Side-chain changes in a nanobody against the cation-independent mannose-6-phosphate receptor

The target was an MRH domain of the human cation-independent mannose-6-phosphate receptor.

Target sequence: DNCEVKDPRHGNLYDLKPLGLNDTIVSAGEYTYYFRVCGKLSSDVCPTSDKSKVVSSCQEKREPQGFHKVAGLLTQKLTYENGLLKMNFTGGDTCHKVYQRSTAIFFYCDRGTQRPVFLKETSDCSYLFEWRTQYACPP

Starting nanobody, numbered sequentially along the chain: QLQLVESGGGLVQAGGSMRLSCAASGTIELDSMGWHRQAPGKQRELVAKIELDRIKYDDSVKGRFTISRDNTKNTVYLQMNSLKVEDTAVYYCAALDKDDPGLAYWGQGTQVTVSS

Backbone model:
């Protein structure tokens, strides 16, 4: 299950399935980002040339001169390293001919669940988000 | 390098029809092609575009304009029916690069004038 991970030191089980009940939408600048933790995007926002691809993350630039690019597939991997919960979405559309777009979400413990915040786009076309949520807290 | 060559504009009576064509020449792989228009004193705005298999129209032209693409000729068309005076504008063909879609290519523009 790509939505759960165990802290190797203490055996705590982190379960992010509650965050995956709906698509998540984040606006940043001229872009809107759509992603679904632990699942396929339910909205049909990202066109693909390969219909076998299961899209979990999408970058939309709003009009005028808007476009859509797949920013990650249902290849998500949740990891826990040094106190940090991180999820990567890989296999997105080609970027600068040599990279594939990807999405990374960094999860932090909070008393409630906040809206995710866009952090940056990296030079290799990774879209980074921060998400503060109760589901990132030790049980 | 990419060149976009528009044709088909001109003068037409309100209620009439007109078809615009835009041929793309060059070696750049394109992800989308479409049409924008700019009326005097207004900003350039999207009219219609094809992005892969998806078509998008501005609300003001839905049901009246039809965009189509001939991939064998790398050409996009805009069929404009039931033309109104408010459709008067310079119409520009636009294309986006597949790998770097922040770079837009534009045609020279073709004037469409709708008389009452």
């Amino acid at each position: 299950d790509n939505c759960e991970v165990k802290d190797p030191r203490h055996g705590n089980l982190y379960d992010l399935k509650p965050l995956g009940l709906n698509d998540t939408i984040v606006s940043a600048g001229e872009y809107t980002y759509y992603f679904r933790v632990c699942g396929k995007l339910s909205s049909d926002v990202c066109p693909t040339s390969d219909k076998s691809k299961v899209v979990s993350s999408c970058q939309e630039k709003r009009e005028p001169q808007g476009f859509h690019k797949v920013a990650g597939l249902l290849t998500q991997k949740l990891t826990y390293e040094n106190g940090l919960l991180k999820m990567n979405f890989t296999g997105g559309d080609t970027c600068h001919k040599v990279y594939q777009r990807s999405t990374a979400i960094f999860f932090y413990c909070d008393r409630g669940t906040q809206r995710p915040v866009f952090l940056k786009e990296t030079s290799d076309c990774s879209y980074l988000f921060e998400w503060r949520t109760q589901y990132a807290c030790p049980p | 390098q990419l060149q976009l060559v528009e044709s088909g504009g001109g003068l037409v009576q309100a209620g009439g029809s007109m078809r615009l064509s835009c041929a793309a020449s060059g070696t750049i792989e394109l992800d989308s092609m479409g049409w924008h228009r700019q009326a005097p004193g207004k900003q350039r705005e999207l009219v219609a575009k094809i992005e892969l298999d998806r078509i998008k129209y501005d609300d003001s032209v839905k049901g009246r304009f039809t965009i189509s693409r001939d991939n064998t000729k790398n050409t996009v068309y805009l069929q404009m029916n039931s033309l109104k005076v408010e459709d008067t504008a310079v119409y520009y063909c636009a294309a986006l690069d597949k790998d770097d879609p922040g770079l837009a290519y534009w045609g020279q523009g073709t004037q469409v004038t709708v008389s009452s």

All structures and binding outcomes here were computational predictions, and none was measured.

The first variant, E29D/G102R, seemed not to matter for predicted binding. Binder position 29, in CDR1, had no steady contact with either side chain. In CDR3, Gly102 had only grazed target Phe67, whereas arginine packed against it, hydrogen-bonded to target Tyr31 and formed a salt bridge with target Glu121. However, binder Asp31 and Lys98 both lost their bonds to target Lys69, which may have offset the gain. The starting design remained the current lead.

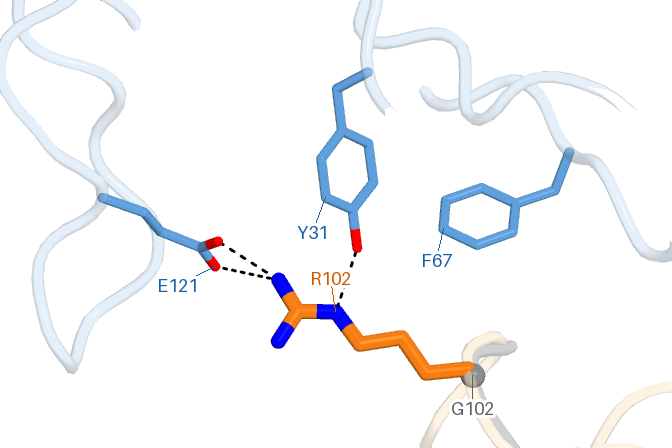
G102R beside target Tyr31, Phe67 and Glu121, with the old side chain gray, the new one orange and target residues blue. Throughout, dashed lines are the polar contacts of just the one model drawn; the text counts only contacts that most of the models share.

The L30F/A104S variant looked like a better binder than the current lead in the predictions, and replaced it. Neither leucine nor phenylalanine at CDR1 position 30 touched the target steadily, and Ser104 in CDR3 made less contact with target Gln65 than alanine had. The gains lay elsewhere: framework His36 hydrogen-bonded to Gln65, and CDR2 Leu52 reached target Ser49. The benefit may have been indirect, and could not be assigned to either change.

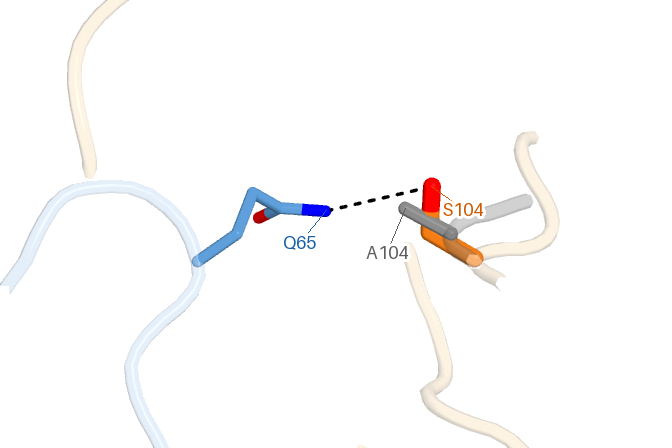
A104S beside target Gln65.

Upon P101D/S104E, the complex was predicted to form about as readily, and the pair was not kept. In CDR3, Asp101 retained proline's packing against target Phe67 and Lys69 and added a salt bridge to the target's Arg101. Binder Glu104 bonded to the backbone of target Gln65 and Gly66. Meanwhile binder Lys49 lost its links to target Glu63 and Gly66, suggesting an even exchange of polar contacts.

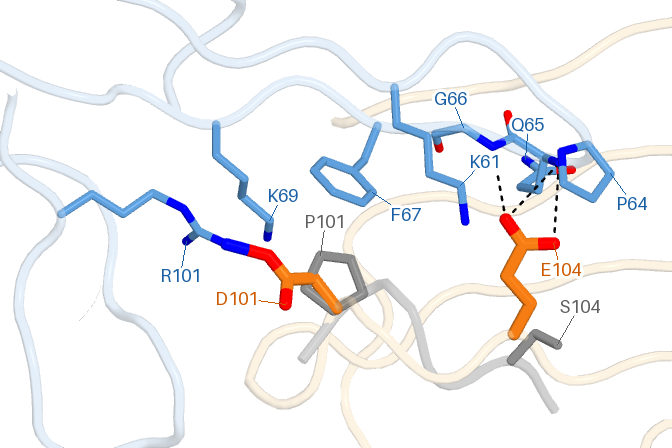
P101D/S104E among target residues including Gln65, Gly66, Phe67, Lys69 and Arg101.

D99Q/P101M seemed to hurt predicted binding greatly. Asp99 in CDR3 had made a salt bridge with target Lys97 and a backbone hydrogen bond with target His96, but neutral glutamine scarcely reached Lys97. The long Met101 of the binder touched a broad patch including target Tyr31, Gln59 and Phe67. The pose shifted, and binder Lys49 lost target Glu63 and Gly66. The wider packing apparently did not repay the lost polar bonds.

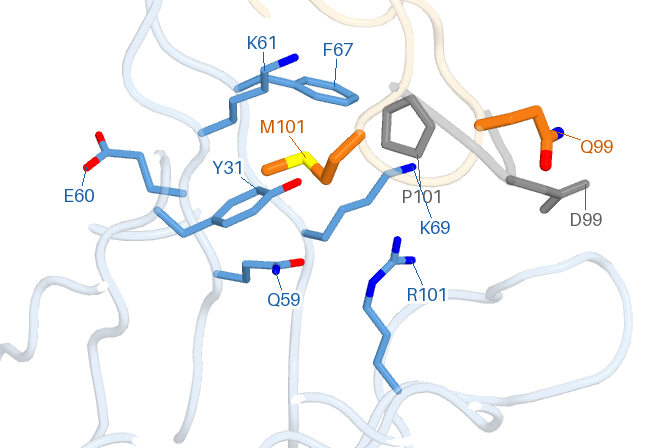
D99Q/P101M with target residues including Tyr31, Gln59, Phe67 and Lys69.

The S104H variant looked like a worse binder than the current lead when modelled. Histidine rested against target Gln65, which serine had hardly touched, but framework His36 and Trp106 both lost contact with that glutamine. The ring may have displaced more useful partners.

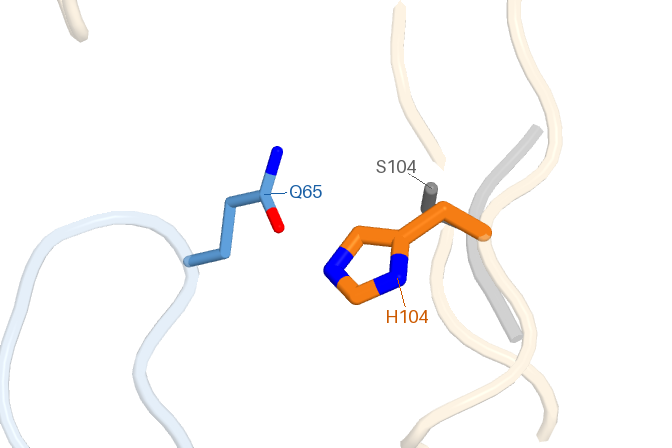
S104H beside target Gln65.

Upon R54V, the complex was predicted to form less readily. Arg54 in CDR2 had held target Asp44 through a salt bridge and a hydrogen bond to its backbone, while lying against target Pro47. Valine preserved only the packing, and the bridge from binder Lys49 to target Glu63 also disappeared. Arginine's charged tip probably supplied something that a hydrocarbon could not.

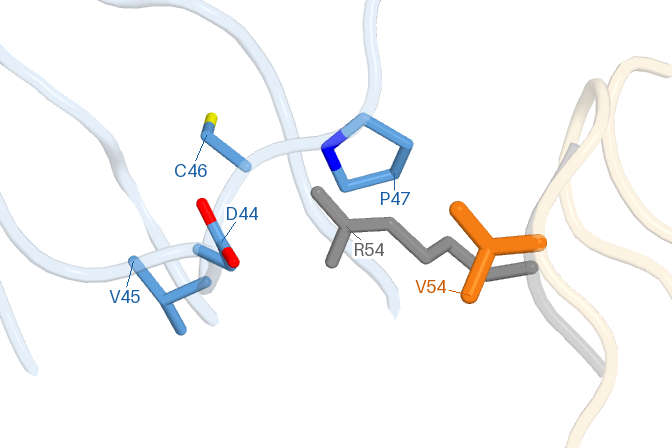
R54V with target Asp44, Val45, Cys46 and Pro47.

E51N/K56N seemed to damage predicted binding severely. In CDR2, Glu51 had nestled against target Pro47, Phe67 and His68, hydrogen-bonding to both the backbone and side chain of His68, while Lys56 had paired with target Glu63. The asparagines removed charge and reach at both sites. The variant could not be placed reliably on the target, so its contacts, and each change's share of the loss, were unknown.

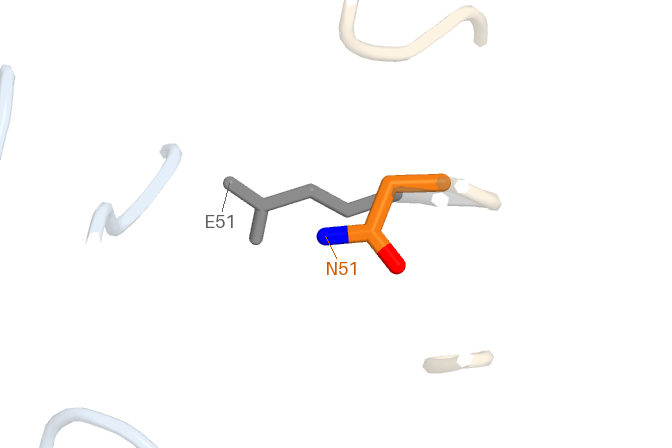
E51N, with the earlier binder laid onto the new pose and no target residue near enough to draw.

The D99I/S104L variant looked like a far worse binder than the current lead in the predictions. Isoleucine could not reproduce the salt bridge from binder Asp99 to target Lys97, and leucine added nonpolar bulk at a position that had faced target Gln65. Again no dependable pose emerged. Both replacements of Asp99 had now fared badly, although each came with a second change.

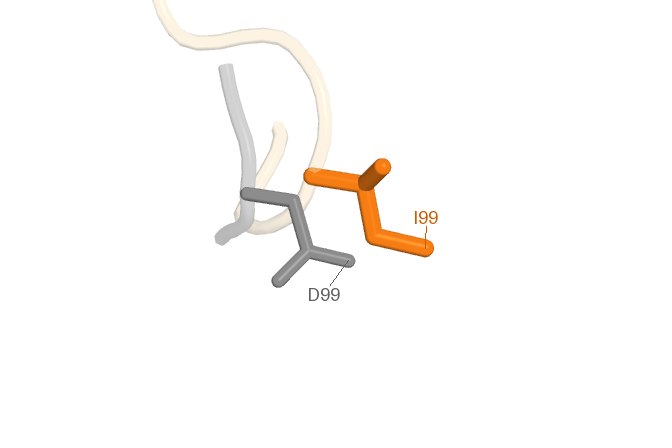
D99I, with the earlier binder overlaid on the new pose and no target residue within drawing range.

Upon R54I, the complex was predicted to form far less readily. Like valine, isoleucine stayed against target Pro47 but gave up both bonds to target Asp44. Binder Leu52 also slipped off target Ser49. This supported the importance of the Asp44 bonds, though the contacts did not explain why isoleucine cost more than valine.

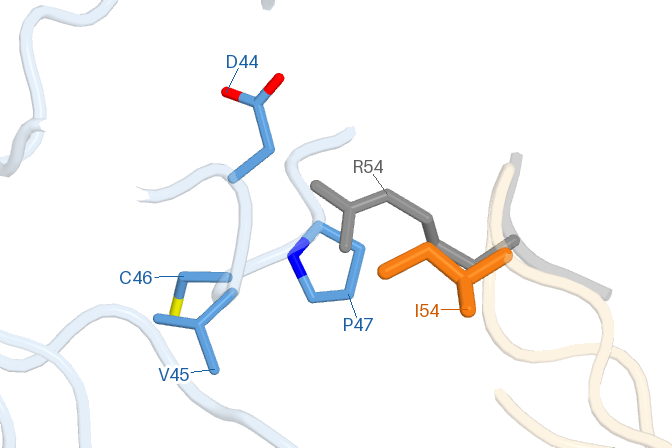
R54I with target Asp44, Val45, Cys46 and Pro47.

R54V/K98Q seemed to weaken predicted binding sharply. Valine again lost target Asp44. In CDR3, Gln98 kept lysine's hydrogen bond to target Lys69, since it came from the binder's backbone, and framework His36 switched from target Gln65 to the backbone of target Pro64. The drop exceeded that of R54V alone, suggesting a contribution from Lys98 that its direct contact did not reveal.

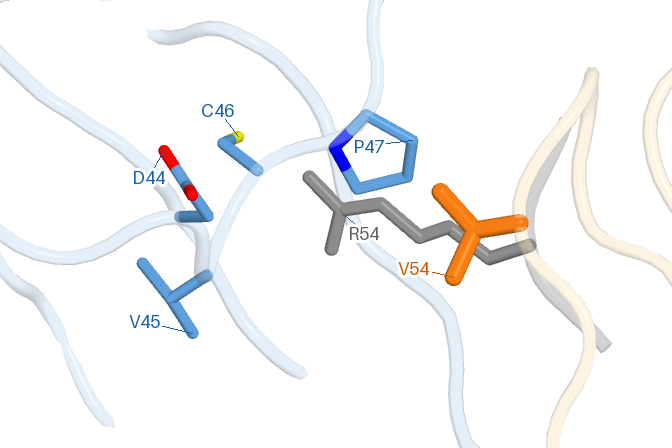
The R54V change of this pair, with target Asp44 through Pro47.

The G102R variant looked like a better binder than the current lead when modelled, and was carried forward with L30F/A104S. Glycine had offered no side chain, whereas arginine laid its long stem against target Phe67 and paired its charge with target Glu121. This time no other contacts were lost. The neutral result of the first variant might have reflected either E29D or the absence of L30F/A104S.

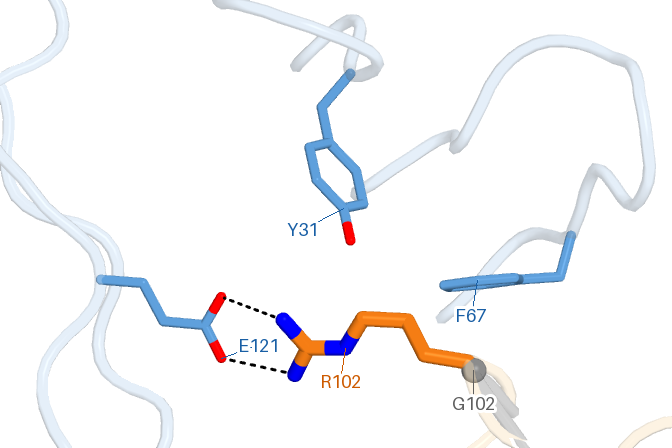
G102R with target Tyr31, Phe67 and Glu121.

Upon E51T/R54Y, the complex was predicted to form much less readily, with no trustworthy arrangement of the two proteins. Threonine was probably too short to replace the bonds from binder Glu51 to target His68, and tyrosine lacked the charge with which binder Arg54 had held target Asp44. Their separate effects could not be resolved.

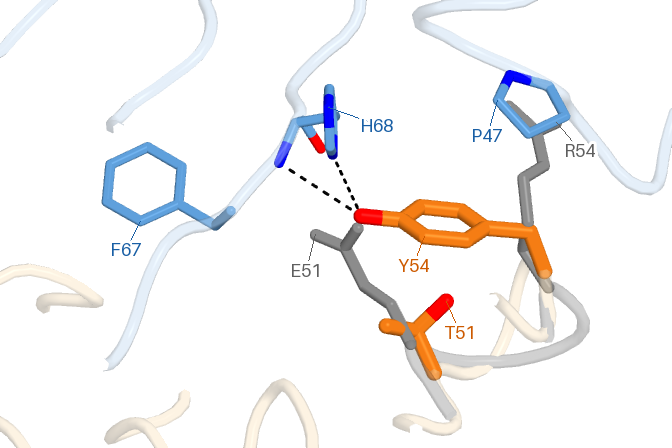
E51T/R54Y with target Pro47, Phe67 and His68, the earlier binder laid onto the new pose.

I28V/S32N seemed to help predicted binding slightly, and both CDR1 changes joined the current lead. Position 28 had no lasting target contact before or after. Ser32 had none either, but the longer asparagine hydrogen-bonded to the backbone of target Gly66. That bond was a plausible source of the small gain, although no variant isolated it.

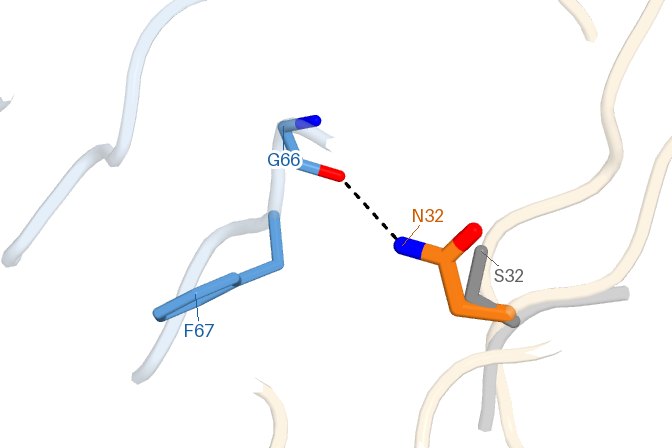
S32N beside target Gly66 and Phe67.

The D53G variant looked like a worse binder than the current lead in the predictions. Asp53 in CDR2 had formed a salt bridge with target Lys51, and glycine made no steady contact. Binder Arg54 also lost its bridge to target Asp44, and binder Arg102 its bonds to target Tyr31 and Glu121. Besides removing a charge, glycine may have loosened the loop and altered how the nanobody sat.

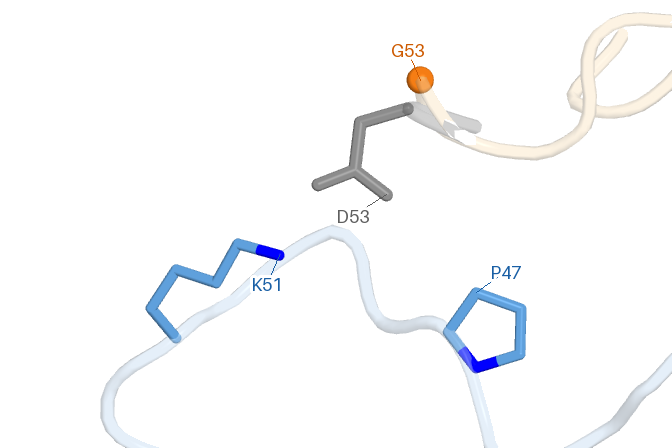
D53G with target Pro47 and Lys51.

Upon P101D/R102E, the complex was predicted to form about as readily, so the current lead stood. Reversing the charge at binder position 102 gave up its contacts with target Tyr31, Phe67 and Glu121, and the glutamate settled against target His96. Binder Asp101 stayed on Phe67 and again bridged to the target's Arg101. That bridge, with new packing around target Glu63 and Pro64, may have compensated.

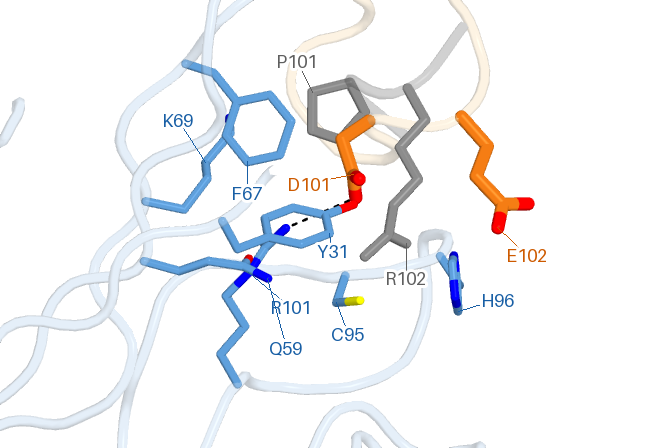
P101D/R102E with target residues including Tyr31, Phe67, His96 and Arg101.

The best design overall carried I28V/L30F/S32N/G102R/A104S. It was predicted to bind far better than the starting nanobody, through a confidently modelled interface.

Final sequence: QLQLVESGGGLVQAGGSMRLSCAASGTVEFDNMGWHRQAPGKQRELVAKIELDRIKYDDSVKGRFTISRDNTKNTVYLQMNSLKVEDTAVYYCAALDKDDPRLSYWGQGTQVTVSS

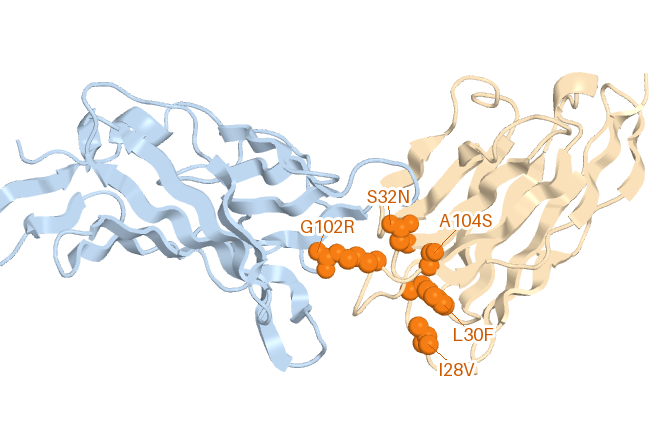
The final complex, with the target pale blue, the binder pale orange and side chains differing from the start as orange spheres.

The predictions favored a binder whose CDR2 matched the target's charges and hydrogen-bonding groups. Binder Lys49 faced target Glu63, Glu51 faced target His68, Asp53 faced target Lys51 and Arg54 faced target Asp44, while nonpolar Leu52 covered target Pro47 and Thr48. The evidence was clearest for an acid at 53 and arginine at 54, both tested by single changes.

Elsewhere the predictions favored packing around target Phe67 by binder Leu96, Pro101 and Arg102. That arginine also reached target Glu121 and Tyr31, although acids at both 101 and 102 served about as well. The best design kept Asp99 against target His96 and Lys97, and Asp31 and the backbone of Lys98 on target Lys69. Its Asn32 bonded to target Gly66, and a small Ser104 left room for framework His36 and Trp106 at target Gln65.

The predictions disfavored branched nonpolar residues at binder position 54, glycine at 53, histidine at 104, and every pair that replaced Glu51 or Asp99. Added contacts tended to bring no predicted benefit when they displaced existing polar bonds.